User: The target is a YfiR family protein from Verrucomicrobiota.

Target sequence: MRIARRQFLGHLLAAALAVALAWELSAQTPLSPYQHKALYLFNFAKYTEWPKDAFAGDDAPFVLGILGKDPFGKDLEVIKGKTVRGRKLEVKYFSTLEEVSGCQLLFIALSETNNLAQILKALENTSVLTIAEADGFLQASGMINLVTEKKTAGTQSVAFEVNLAAAQKANLKLDAQLLKLARNVLRT

Starting minibinder sequence: MSKEERLEALEAIYEALEQIAIALLKMLEEVKKQEPTEETEEAEEILEDAIAETERGMGQIFYQQLKL

Folding the sequences together gives this model.
Amino acid sequence: MRIARRQFLGHLLAAALAVALAWELSAQTPLSPYQHKALYLFNFAKYTEWPKDAFAGDDAPFVLGILGKDPFGKDLEVIKGKTVRGRKLEVKYFSTLEEVSGCQLLFIALSETNNLAQILKALENTSVLTIAEADGFLQASGMINLVTEKKTAGTQSVAFEVNLAAAQKANLKLDAQLLKLARNVLRT
Amino acid sequence: MSKEERLEALEAIYEALEQIAIALLKMLEEVKKQEPTEETEEAEEILEDAIAETERGMGQIFYQQLKL
């Protein structure tokens, strides 16, 4: 059975037209890379389900933790003060692993790259969604890794990959639509 | 246009871009299953560029939703 070349080309043409339209709609001031990554963090919070005991109570905030040297700075303002999963989003900054507490989502900065195994070991019995932007993060049992992609024309975009097995072990339920958008999903 | 109407329009655009991104990722997966040739490598590059553009558009639309 042969795949119809015309159907493949038709899908590619439709996709190219949609991308051109999306590009025109986003011709305003482009998001910086870390604004885009901040929006991804919000989406991960929106499309992940935590066990009930991950929160101190029904009125507890959703806490985004940043461990290490903060790369977002003012770019995090795109998500600060928003409501996610019926909870006010709060940001906490941690300088050391020992300080980490009370967060549902932990972004592990590049400054902590040499400590990833230790950090992930300390969190292995918790329901904290771990996110980084470091090579090998998923293989070390990190859950979501942000990846910056370069186009042929030199334009950059941000994508992500998921370790589903690690997330499931932490009792985190990732929405199926989120998984479909991942560049890679480790299931085992 | 009311705030609610603008949010509805942005959601529709975001959902459309989301489906396009999913379709492009599926196409990329299928191309990667084939034996590498100059033609398949060029197809991969085109698809990766299209995915990156779609993802940038999704990010911008989502940011507009959050601002409302």

Expert: All structures and binding effects discussed here are computed, not measured.

User: Is predicted binding lower or higher after the binder changes E18D and E55D?

Expert: Much lower. In the parent sequence, E18 rests against target L181 and E55 forms a salt bridge with target R183. The new design has no reliable placement. Aspartate keeps the charge but is one carbon shorter, so it may fail to reach these partners.

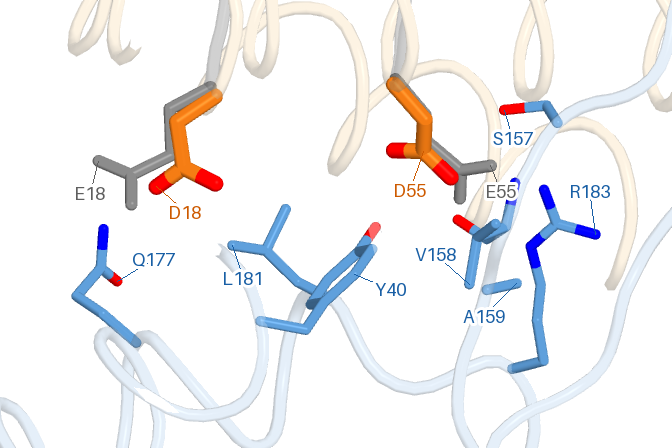
E55D and E18D on the parent's pose near target L181 and R183, with old side chains gray, new ones orange and target residues blue. In every panel, a dashed line is a polar contact in that particular model; the discussion ignores those that don't recur across predictions.

User: Would L24V with T54Y hurt the binder's modelled grip?

Expert: Yes, predicted binding weakens sharply. Neither original residue touches the target consistently, and the design's position is uncertain, so contacts don't explain the loss.

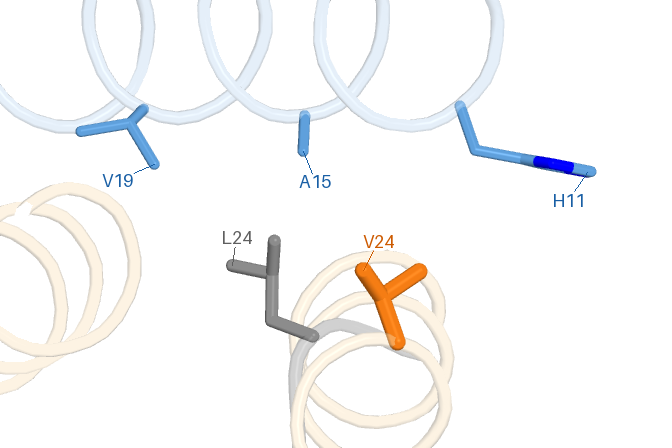
L24V overlaid on the parent's pose near target H11, A15 and V19.

User: Is E53Y with L66R worth pursuing?

Expert: No, it is predicted to bind far worse, with no dependable pose. Binder E53 has no steady partner, but L66 lies against target F42 and hydrogen-bonds through its backbone to target K82. Charged arginine may suit that aromatic surface poorly, though the two changes aren't separated.

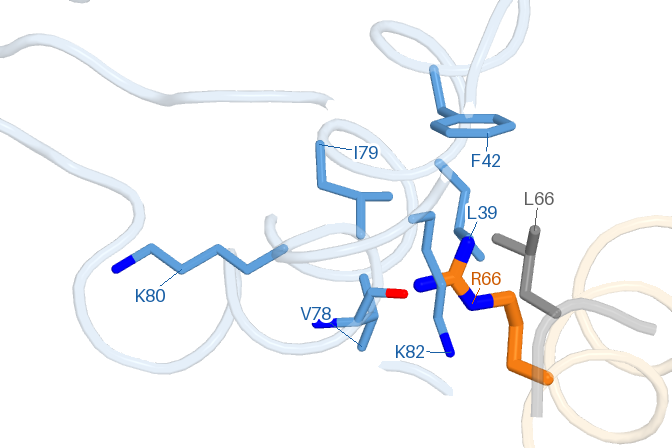
L66R overlaid on the parent's pose near target F42, V78 and K82.

User: Do A50Y and Y63H make this a better binder?

Expert: No, a much worse one in the prediction, with no clear docking. Binder A50 makes no stable contact, while Y63 nestles against target L31, L39 and V78. A smaller, more polar histidine could cover that hydrophobic patch less well.

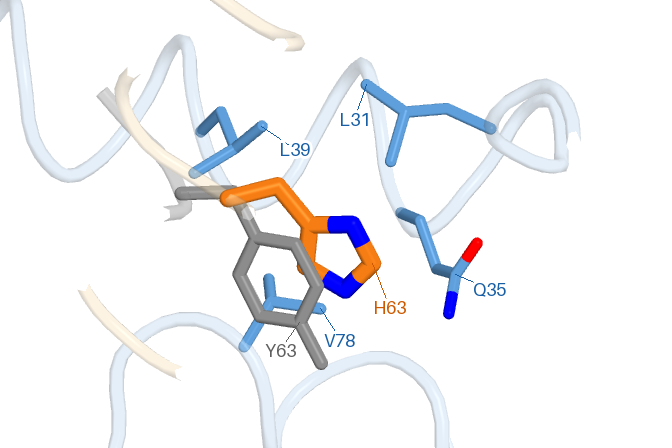
Y63H beside target L31, L39 and V78.

User: Is computed binding lower or higher after A52F and Y63I?

Expert: Far lower, and the pose becomes uncertain. Binder A52 sits against target K151, where phenylalanine might crowd. Isoleucine keeps position 63 hydrophobic but lacks tyrosine's flat ring and reach. Either change could be responsible.

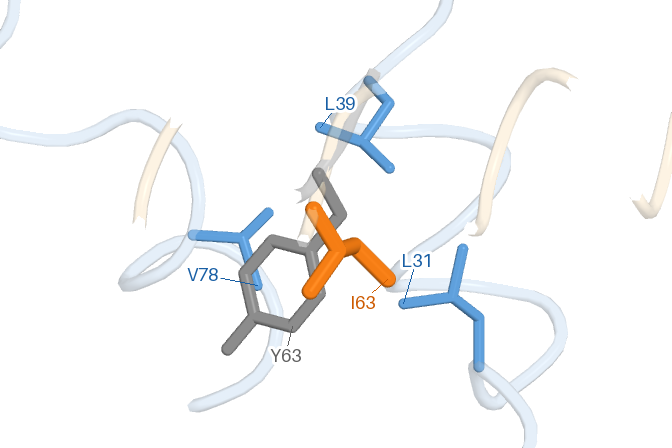
Y63I overlaid on the parent's pose near target L31, L39 and V78.

User: Would E55M with M58Q loosen the predicted grip?

Expert: Yes, severely, leaving no trustworthy pose. Methionine cannot replace binder E55's salt bridge to target R183, and glutamine puts a polar amide where binder M58 meets target L181. Both plausibly cost something.

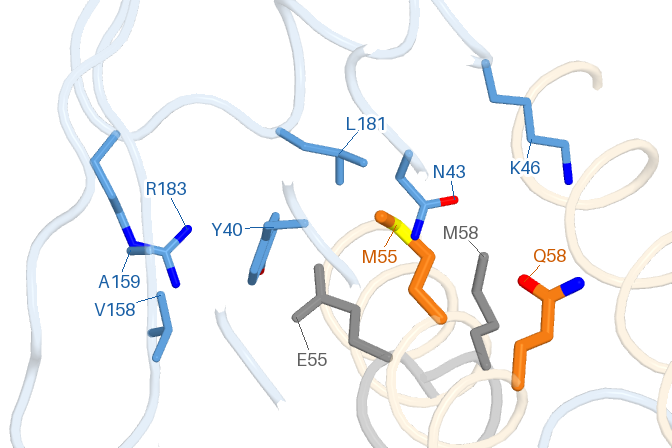
E55M and M58Q near target Y40, L181 and R183.

User: Is the design with E18H and I51L worth pursuing?

Expert: Not for binding, which is predicted to stay about the same. Binder H18 keeps the contact with target L181 and adds packing and a hydrogen bond with target Q177. Binder L51 leans on target R183, which I51 only grazes, and binder I61 gains target L25. However, binder M58 loses target L181 and binder Q64 its hydrogen bond to target Q28, perhaps cancelling the gains. The starting design remains the parent sequence.

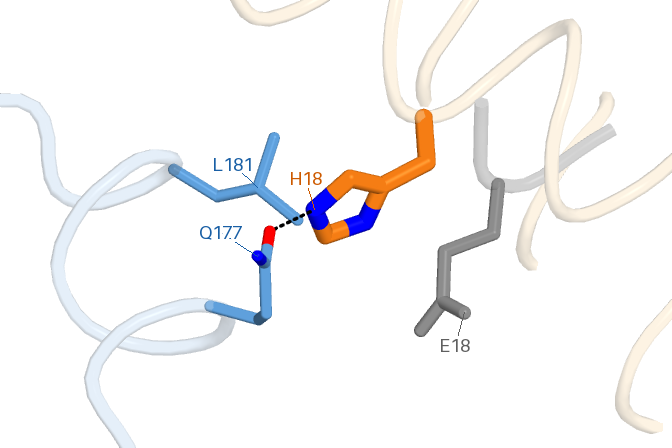
E18H beside target Q177 and L181.

User: Do E53I and Q60T improve the binder?

Expert: No, it is expected to bind far worse and cannot be placed reliably. Binder E53 has no regular contact, but Q60 hydrogen-bonds to the backbone of target T29. Threonine is also polar, yet may be too short to span that gap.

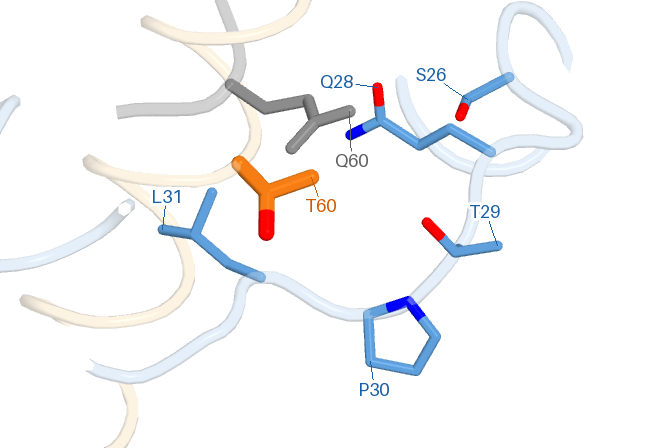
Q60T near target S26, T29 and L31.

User: Is predicted binding lower or higher after A9I and K26E?

Expert: Higher. Neither position contacts the target steadily, before or after. Elsewhere, binder Y14 gains a hydrogen bond to target N43 and binder L66 meets target V78, so the benefit may be indirect. Both changes enter the parent sequence.

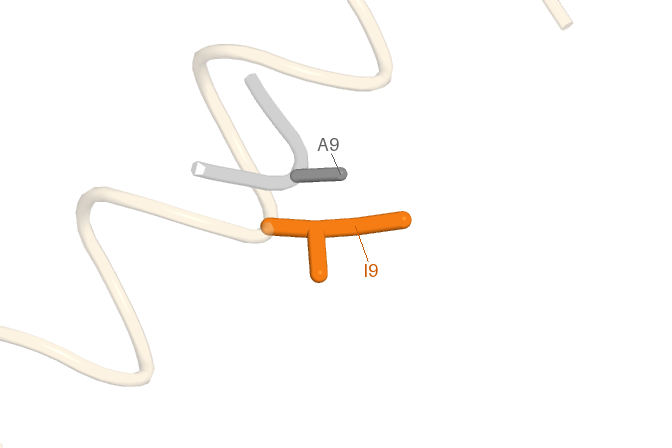
A9I, with no target residue near enough to draw.

User: Would F62I with Q64L hurt the modelled grip?

Expert: Yes, greatly. Binder F62 touches target L39, F42 and N43, whereas I62 misses F42. Position 64 has no steady partner either way. Binder L66 also loses target V78, and new salt bridges from binder E11 and E48 to target K46 and K151, respectively, don't rescue the design. Isoleucine branches close to the backbone and may be poorly shaped for this site.

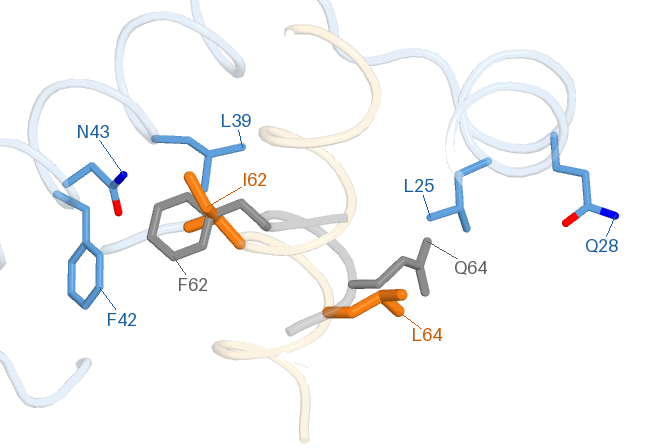
F62I and Q64L near target L25, L39, F42 and N43.

User: Is I22V with L25F worth taking further?

Expert: No, computed binding is far worse, with no convincing pose. Binder I22 contacts target K180 and L181, and binder L25 contacts target L181 and R183. Shrinking one side chain while enlarging the other may spoil the fit around L181.

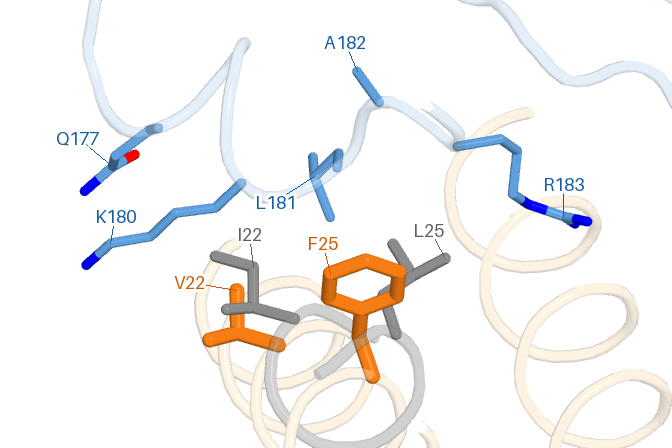
L25F and I22V near target K180, L181 and R183.

User: Do E18M and G59H make this a better binder?

Expert: Yes, a far better one by prediction. Binder G59 only brushes the target, whereas H59 fits against target H36, L39 and Y40 and hydrogen-bonds to H36, apparently filling empty space. Binder M18 keeps the contact with target L181 while removing a charge beside it. Binder Q60 gains target L31, and binder E55 no longer sits near the like-charged target E149, though binder M58 and L66 lose some packing. Neither change is tried alone, and both join the parent sequence.

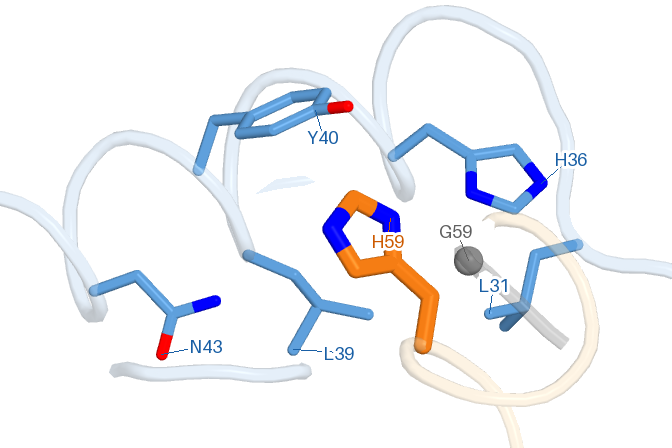
G59H beside target H36, L39 and Y40.

User: Is expected binding lower or higher after L17F and L66R?

Expert: Much lower, with the docking in doubt. Binder L17 touches target A22, where phenylalanine may be too bulky, and binder L66 lies against target F42 and K82. Both designs containing L66R fare badly, which casts suspicion on arginine without isolating it.

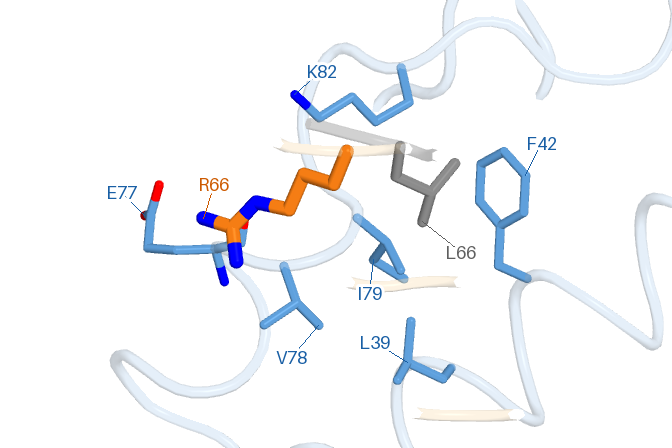
L66R overlaid on the parent's pose near target L39, F42 and K82.

User: Would E39M with E45W hurt the binder's modelled grip?

Expert: No, predicted binding holds about steady. Binder position 39 has no consistent contact either way, and W45, like E45, only skims target T152. Binder I61 picks up target A22 without evident benefit. Neither change is kept.

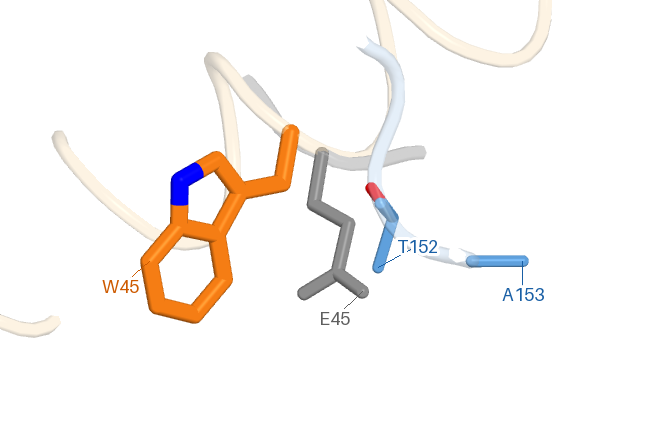
E45W near target T152 and A153.

User: Is R56K with F62L worth pursuing?

Expert: Yes, it is predicted to bind far better. Binder K56 keeps R56's hydrogen bond to the backbone of target Q156 and adds packing against target H36. Binder L62 gives up target N43 but holds L39 and F42. The earlier I62 misses F42, which suggests that leucine's shape suits this site better. Binder Q64 gains target L25, while binder L17 and I61 lose target A22 and L25, respectively. The credit cannot be divided, and both changes enter the parent sequence.

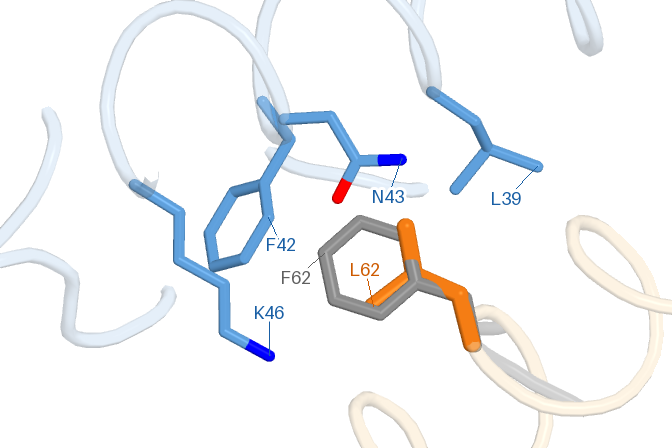
F62L beside target L39, F42 and N43.

User: Do I20R and E53A make it a better binder?

Expert: No, predicted binding is essentially no different. Binder I20 rests on target A15, whereas R20 just grazes target V19. Binder A53 loses E53's faint touch on target W23. These contacts seem to matter little, and the parent sequence stays.

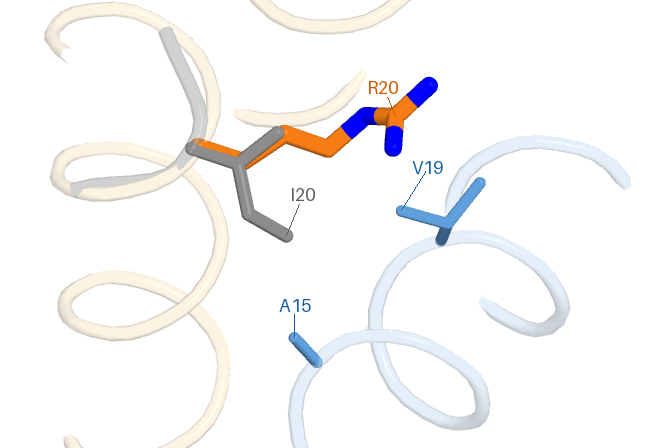
I20R near target A15 and V19.

User: Which design is best overall?

Expert: The one carrying A9I, E18M, K26E, R56K, G59H and F62L. It is predicted to bind far better than the start, with a confidently modelled interface.

Final sequence: MSKEERLEILEAIYEALMQIAIALLEMLEEVKKQEPTEETEEAEEILEDAIAETEKGMHQILYQQLKL

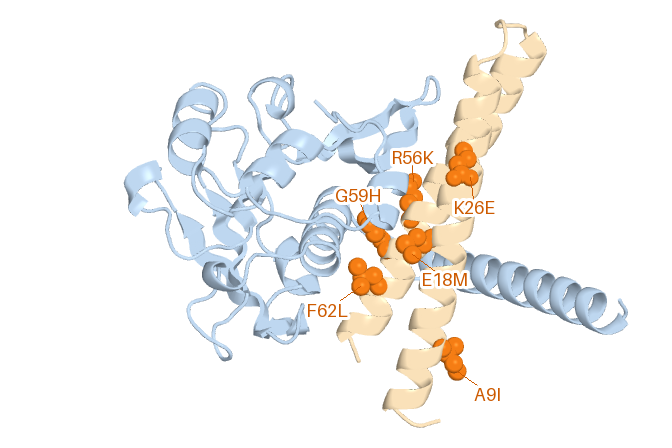
The final complex, with the target pale blue, the binder pale orange and side chains that differ from the start as orange spheres.

User: What does this target want from a binder?

Expert: On the binder's second helix, the predictions favor histidine at 59 against target H36, L39 and Y40, and lysine at 56 reaching target H36 and Q156. They favor leucines at 62 and 66 around target F42, and tyrosine at 63 on target L31 and V78. Long polar side chains complete this face, with binder E55 pairing with target R183 and binder Q60 reaching the backbone of target T29.

On the first helix, they favor nonpolar M18, I22 and L25 around target L181, although histidine is tolerated at 18. Binder E11 and Y14 add polar links to target K46 and N43.

The predictions argue against shortening 55 or 60, removing the charge at 55, isoleucine at 62, histidine or isoleucine at 63, arginine at 66, and phenylalanine at 17 or 25. Because the changes all come in pairs, each single-position preference remains an inference.